How do you get a small helical protein to hold on to a stretch of strands and loops where aromatic side chains, charges and exposed backbone sit side by side? Covering the greasy parts also takes water away from their polar neighbours, which then need other partners. The target here is a glyoxalase/bleomycin resistance protein/dioxygenase, and the binder is a 64-residue minibinder. All structures and binding effects are computational predictions, with no experimental measurements behind them.

Target sequence: MGVRVAQRFVAVDDHERALAFYRDVLGLEVRQDHTFEGLRWVALGSSGQPDADIVLQSLVVYPETSPADQQALAELLAKGLLPGLVFRTEDCDATFAHLRAGGATVVQEPTDQPWGVRDCAFRDPAGNALRFSQFRRPRGDTSDGGGSAEPHFHNHRPLQDGTDDRSQEPD

Starting binder: MTKAERIAELERKLVRLKAQKDNYVARALAEGSSTAERDISDMRQFYRLVKGNIEARIARVEAE

Predicted complex (target, then binder):
């Protein structure tokens, strides 16, 4: 079965502020920008992933969201409690320095993780958690007699898959 | 506004939304860029989401 992730929705409260980060600082390419009466849908992507988009989407676009639900979602977004994104980078330190110089809010400086990545974390302008991860060789001893190279995961792996563009709850 | 007037306004939004989608699709086909298929698919996804939002609002007004 050849299923691939095509789009991941990211909830935003202000598309122009979000674009200042995702397009202007992070350098993603705007592929689509549609608006109908206050509802906006912006697709962005990396030139290295022509078939996969991040979609910046208004909290209020989902058809089953009541005004109370919209307010609750906005509160969770501002607190950073909605699902975030993990990006791969070839150079975590360079990515960190670039994003920091661009004014992004730092959550975690570059750190070597015991499961073999070097990563850092930021918040986007709406409050979404973003992580930038570089694959690295494991640093410590992992000999445990099992022969497996992948022991166990700690709670530093915010893996969030959104393959259905209508069922993903924006944060 | 009455229920009927509120529903009529939302139905007019559906008409405008469909016109926006149809015009976009027609222009994309006429231009024939290498990305036309994706561009049209993305517009149709946007249309589907906003249409669903408006239809849900109509249903809520009808249920009042």
């Amino acid at each position: 079965m050849g299923v691939r992730v095509a789009q991941r929705f990211v909830a935003v409260d202000d598309h122009e502020r979000a674009l200042a980060f995702y397009r202007d600082v992070l350098g993603l390419e705007v592929r689509q920008d549609h608006t109908f009466e206050g509802l906006r849908w912006v697709a962005l992507g990396s030139s290295g992933q022509p078939d996969a988009d991040i979609v910046l989407q208004s909290l209020v676009v989902y058809p089953e969201t009541s005004p109370a639900d919209q307010q609750a979602l906005a509160e969770l977004l501002a607190k950073g409690l909605l699902p975030g994104l993990v990006f791969r980078t070839e150079d975590c330190d360079a990515t960190f320095a670039h994003l920091r110089a661009g004014g992004a809010t730092v959550v975690q400086e570059p750190t070597d993780q015991p499961w073999g990545v070097r990563d850092c974390a930021f918040r986007d302008p709406a409050g979404n958690a973003l992580r930038f991860s570089q694959f690295r060789r494991p640093r410590g001893d992992t000999s445990d007699g099992g022969g497996s190279a992948e022991p166990h995961f700690h709670n530093h792996r915010p893996l969030q898959d959104g393959t259905d563009d209508r069922s993903q709850e924006p944060d | 506004m009455t229920k009927a007037e509120r529903i009529a306004e939302l139905e007019r939004k559906l008409v405008r939304l469909k016109a926006q989608k149809d015009n976009y699709v027609a222009r994309a086909l006429a231009e024939g860029s290498s990305t036309a298929e994706r561009d049209i698919s993305d517009m149709r996804q946007f249309y589907r989401l906003v249409k669903g939002n408006i239809e849900a609002r109509i249903a809520r007004v009808e249920a009042e």

In the starting model, the binder's first helix lies against target H34 through E37, while its second runs past target Q32 and W41 toward V60 and P63. Each mutant is made from the running best and compared with it, and substitutions always refer to the binder.

Y24W changes a first-helix tyrosine that packs on target H34 and hydrogen bonds to target Q32. In this variant, predicted recognition of the target is intact. Tryptophan keeps the H34 contact without the hydrogen bond, suggesting that the bond adds little. The tyrosine stays.

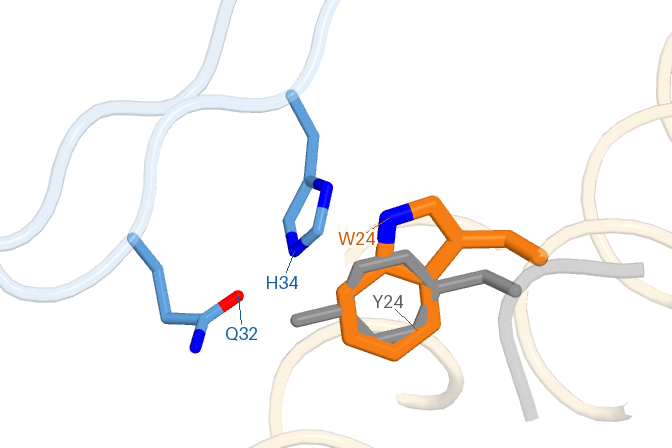
Y24W beside target Q32 and H34, with the old side chain gray, the new one orange and target residues blue. Only one of the repeated predictions is pictured each time, with dashes for its possible hydrogen bonds; the description keeps to bonds found in a majority of the models.

M43N/G52A alters the second helix, where M43 rests on target H34 and G52 only grazes target P63. Carrying this pair, the binder is predicted to bind like the running best. N43 adds a hydrogen bond to H34 and A52 packs against P63. The substitutions could each be neutral or could cancel out, and neither is kept.

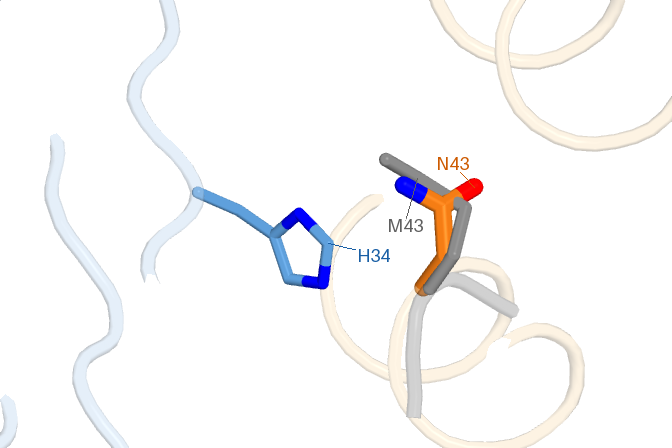
M43N beside target H34.

Next is D42S/N53Y. Binder D42 contacts target Q32 and W41 and hydrogen bonds to target Q7, close to the like charge of target D53. Binder N53 hydrogen bonds to the backbone of target V60. For this pair, modelled binding improves. S42 hydrogen bonds to W41, and Y53 spreads over target L39, V60 and V61. Relieving charge repulsion and covering a hydrophobic patch are both plausible causes, though their shares can't be separated. This becomes the running best.

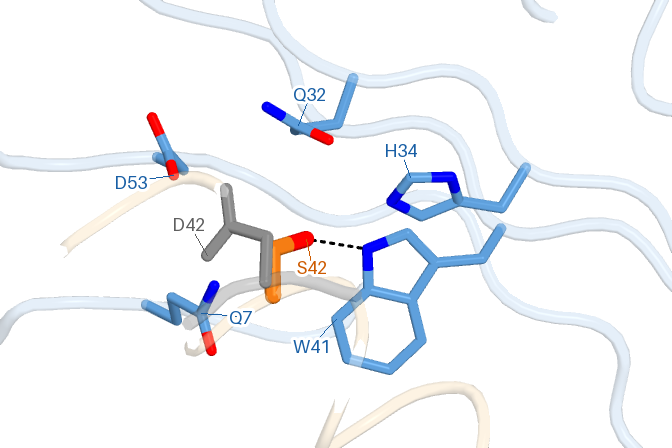
D42S among target Q7, Q32, H34, W41 and D53.

S42A/I54E removes the serine hydroxyl that bonds to target W41 and puts a charge on a position at the fringe of target F36. Predicted recognition is much poorer, and the model finds no reliable way to place the binder. Either the lost hydrogen bond or a carboxylate near a hydrophobic patch could be responsible.

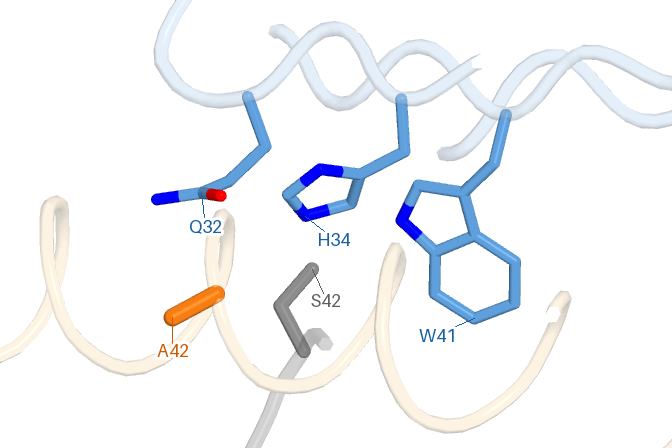
S42A, laid onto the earlier design's pose, with target Q32, H34 and W41.

R16H/L17V/Q20F/I54R changes residues around target F36. Binder R16 and L17 pack on that ring and I54 brushes it, while R16 also forms a salt bridge with target E37 and Q20 hydrogen bonds to the backbone of target T35. This mutant is predicted to bind far worse than the running best. Its placement is too uncertain to read contacts from. Phenylalanine cannot supply glutamine's hydrogen bond and histidine is a poor substitute in a salt bridge, but no single substitution can be blamed.

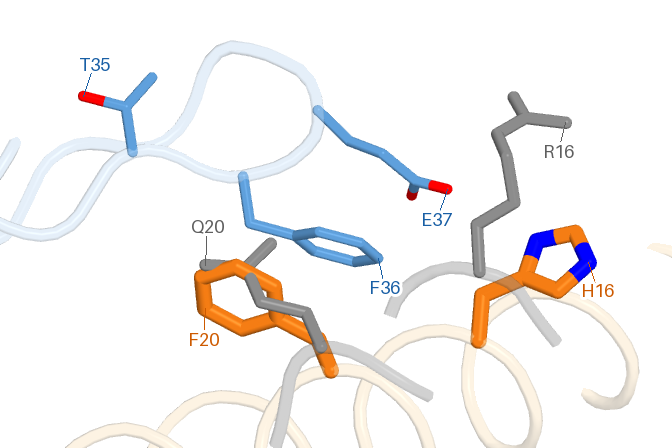
R16H and Q20F beside target T35, F36 and E37.

G52A on its own replaces a glycine that has no consistent target contact in the running best. Here computed binding improves. The new methyl group packs on target P63, and the backbone of binder M43 gains a hydrogen bond to target H34. Alanine also favors a helix more than glycine does, which may help. The earlier tie involved M43N and a different background, so it need not conflict with this result. A52 is carried forward.

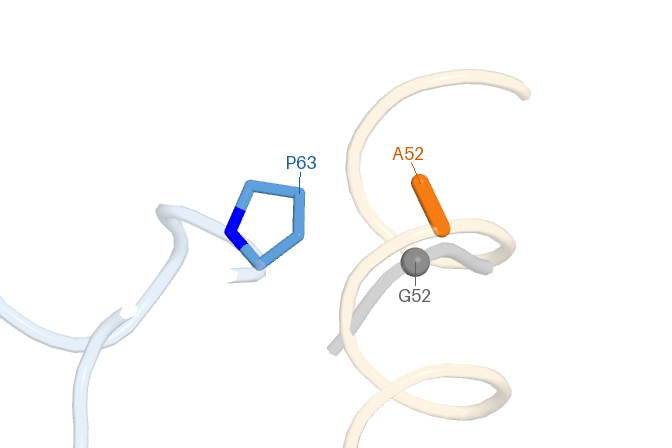
G52A beside target P63.

N23D/L29R/T35S/L49M combines three positions that make no lasting target contact with L49, which sits on target W41 and V61. In this variant, predicted recognition is better. M49 keeps both contacts and also reaches target Q57, while the other three stay off the target. Methionine's longer, flexible chain is the obvious explanation, but indirect effects from the others are possible. All four go into the running best.

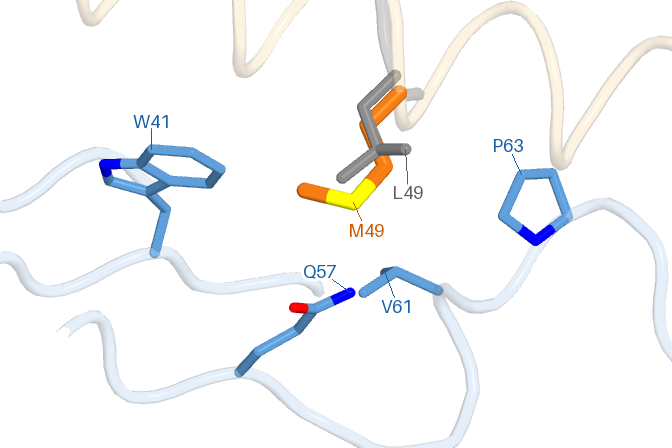
L49M with target W41, Q57, V61 and P63.

R16H/Y24Q/M49L/A56W changes binder residues that touch target F36 and E37 (R16), H34 (Y24), and W41, Q57 and V61 (M49), plus A56, now clear of the target. Carrying these, the binder is expected to bind far worse. H16 loses the salt bridge, Q24 hardly reaches H34, and L49 trades Q57 for target P63. W56 does find target E64 and T65, but that apparently cannot offset the combined losses.

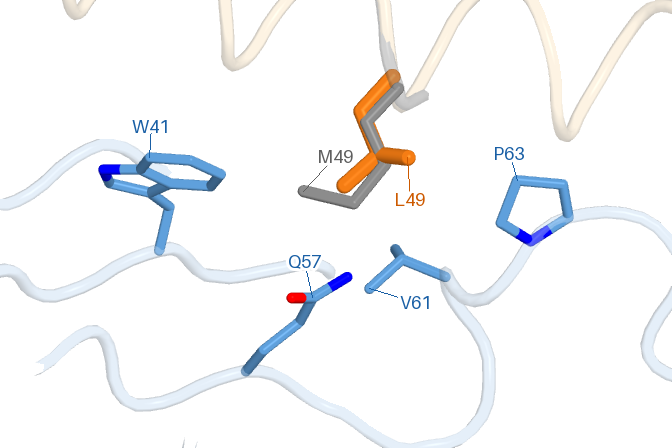
M49L with target W41, Q57, V61 and P63.

F46Y adds a hydroxyl to the ring nestled among target H34, T35, F36, L39 and W41. Modelled binding worsens sharply. The tyrosine hydrogen bonds to the backbone of F36 and L39 but no longer packs on those residues, and binder S42 loses its bonds to target Q32 and H34. The pocket probably fits phenylalanine so closely that making room for a hydroxyl disturbs the neighbouring contacts.

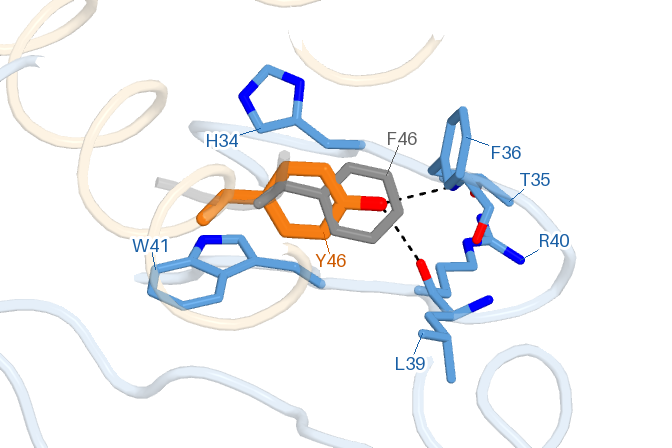
F46Y among target H34, T35, F36, L39, R40 and W41.

E9L/S42H/M49L/R57Q changes two binder positions without regular target contacts, 9 and 57, along with M49 and S42. The serine by now hydrogen bonds to target Q32, H34 and W41. Predicted recognition is poorer. H42 bonds to target W41 and D53 but not to Q32 or H34, and L49 touches only W41. Histidine may be too bulky for this polar niche, although the reversion at 49 could matter as well.

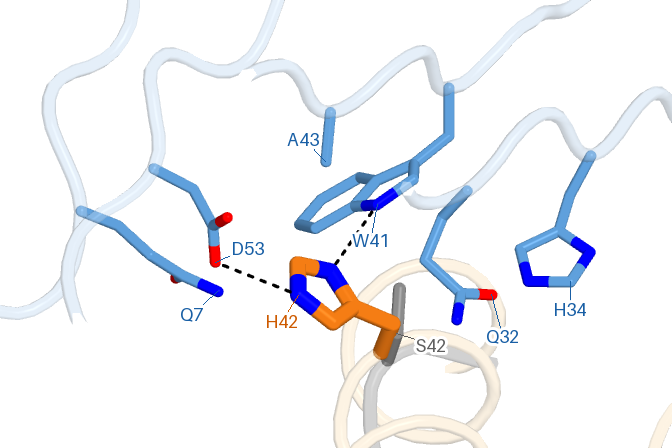
S42H among target Q7, Q32, H34, W41, A43 and D53.

In D22E/M43F, D22 is off the interface, while M43 meets target H34 with both side chain and backbone. This mutant is predicted to bind worse than the running best. F43 still packs on H34, but the backbone hydrogen bond goes, as do the bonds from binder S42 to target Q32 and W41. A rigid ring may nudge the helix away where the slimmer methionine and asparagine fit, though D22E is not ruled out.

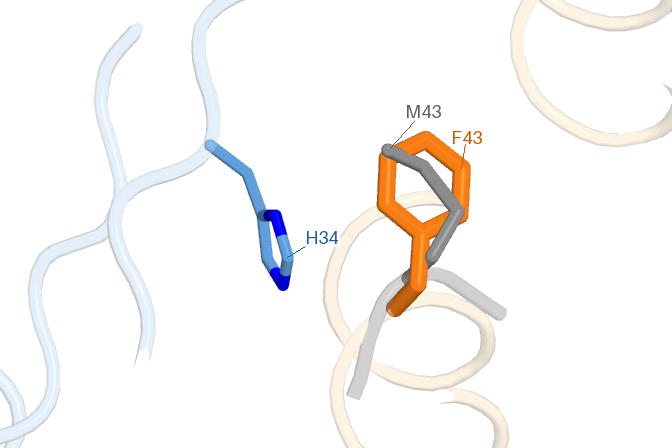
M43F beside target H34.

L17K/I54N makes two hydrophobic residues polar, one packed on target F36 and the other at its edge. Computed binding worsens greatly. Both new side chains touch F36, yet binder R16 loses its hold on target F36 and E37, and binder Q20 loses its bond to the target T35 backbone. Polar groups likely make a poor cover for this ring and unsettle the first helix.

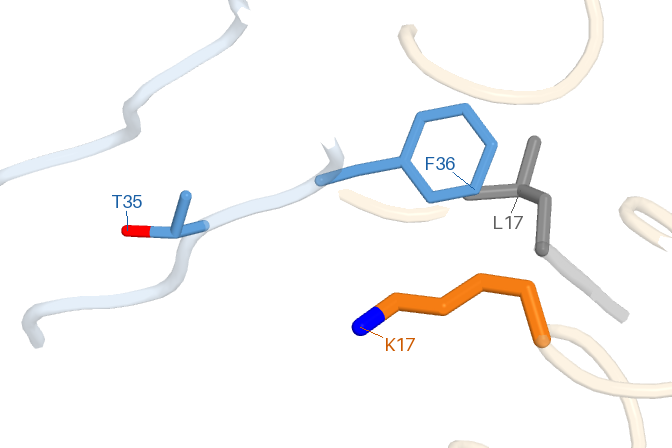
L17K beside target T35 and F36.

V50Y enlarges a valine that sits on target F36 and L39. Predicted recognition is much poorer. The tyrosine retains those contacts, reaches target V61 and hydrogen bonds to the backbone of target R40. Meanwhile binder Q20 comes off F36, and binder S42 lets go of target Q32 and H34. The larger ring seems to gain local contacts at the cost of the fit further along.

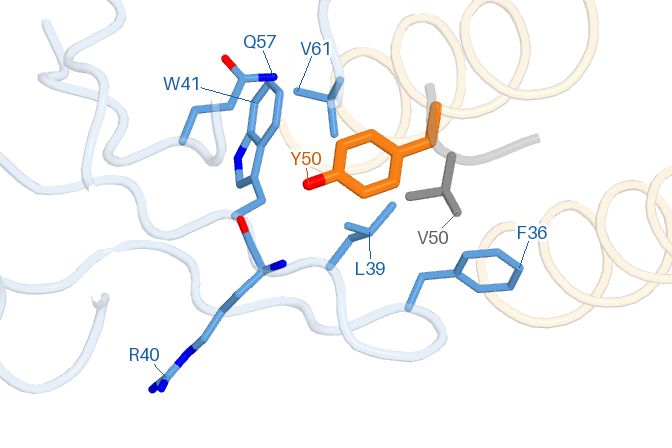
V50Y among target F36, L39, R40, W41, Q57 and V61.

R16E reverses the charge of the residue that lies on target F36 and pairs with target E37. Carrying it, the binder is predicted to bind far worse. Glutamate still touches F36 but now puts a negative charge beside E37. As a lone substitution, this is the clearest evidence that the charge at 16 matters, and it fits the results for the mutants containing R16H.

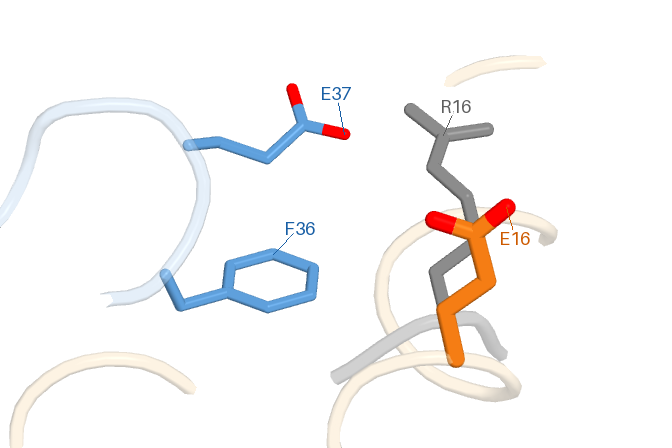
R16E beside target F36 and E37.

R16Q/Y24S/Q45M/R60Q again changes the binder's partners for target E37 and H34. It also replaces binder Q45, which bonds to target Q7 and packs on W41, and binder R60, which bonds to the target T65 backbone and packs on P67. Modelled binding worsens by a wide margin. Q16 makes no salt bridge, S24 and Q60 fall out of contact, and M45 trades the Q7 bond for packing on target F9. These losses probably add up.

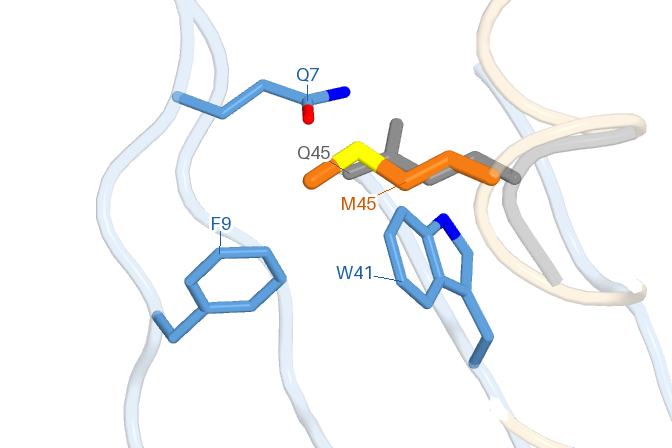
Q45M with target Q7, F9 and W41.

S41N changes a second-helix serine with no stable target contact. Predicted recognition is intact. The asparagine just skims target D165, and binder K21 picks up a salt bridge to target D171. Both partners lie in the target's probably flexible tail, so I would put little weight on them. The serine stays.

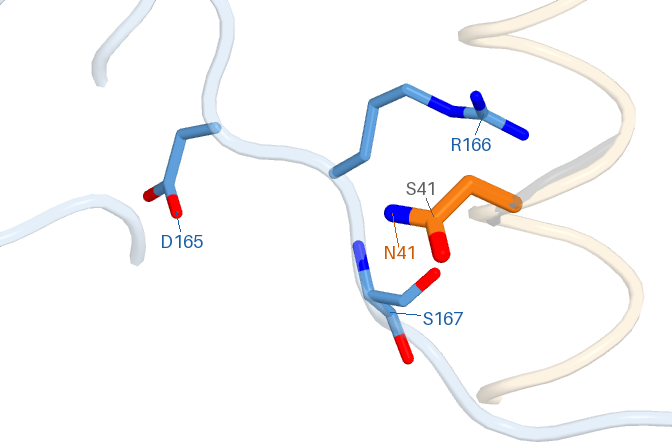
S41N, with the old binder laid onto the new pose, near target D165, R166 and S167.

L17Y puts an aromatic ring in place of the leucine on target F36. This mutant is expected to bind far worse than the running best. Y17 still packs on F36, but binder R16 loses target F36 and E37, and binder Q20 loses its bond to target T35. The same losses appear with L17K/I54N, suggesting that leucine's size and nonpolar shape let its neighbours reach their partners.

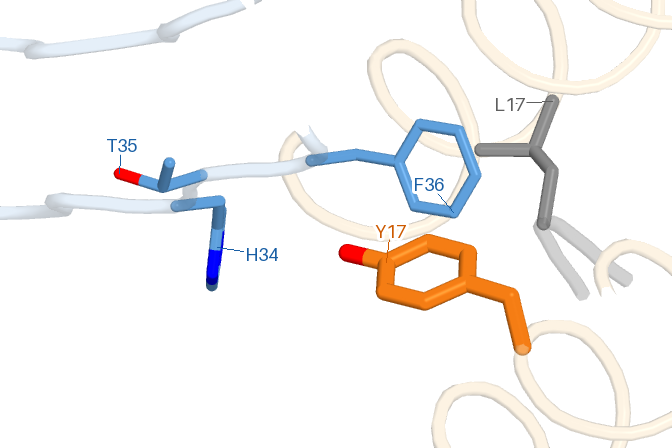
L17Y beside target H34, T35 and F36.

The best design overall carries N23D/L29R/T35S/D42S/L49M/G52A/N53Y. It is predicted to bind far better than the start, and its interface is modelled with confidence.

Final binder: MTKAERIAELERKLVRLKAQKDDYVARARAEGSSSAERDISSMRQFYRMVKAYIEARIARVEAE

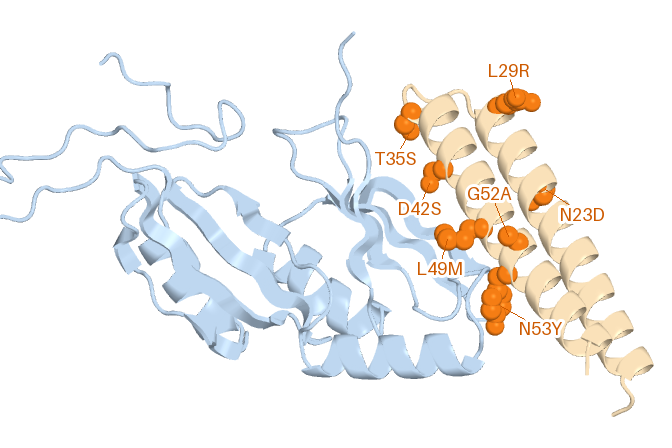
The whole final complex, with the target pale blue, the binder pale orange and side chains that differ from the start as orange spheres.

For this target, the predictions favor a close, nonpolar fit around its F36, L39 and W41, supplied by binder L17, F46 and V50. Tyrosine is strongly disfavored at all three positions, even where it adds hydrogen bonds. They also favor a positive residue at binder 16 facing target E37, and alanine over glycine at binder 52.

With less certainty, because these positions change only in combination, the predictions favor a small, neutral hydrogen-bonding residue at binder 42, methionine at 49, tyrosine at 53 over target L39, V60 and V61, and glutamine at 20 for the target T35 backbone. Binder 24 accepts either tyrosine or tryptophan against target H34. The things to avoid are an acid at binder 16 and probably at 42, most likely a bulky ring at 43 or a polar residue at 54, and any new contact that pulls the binder off the target's Q32 to E37 stretch.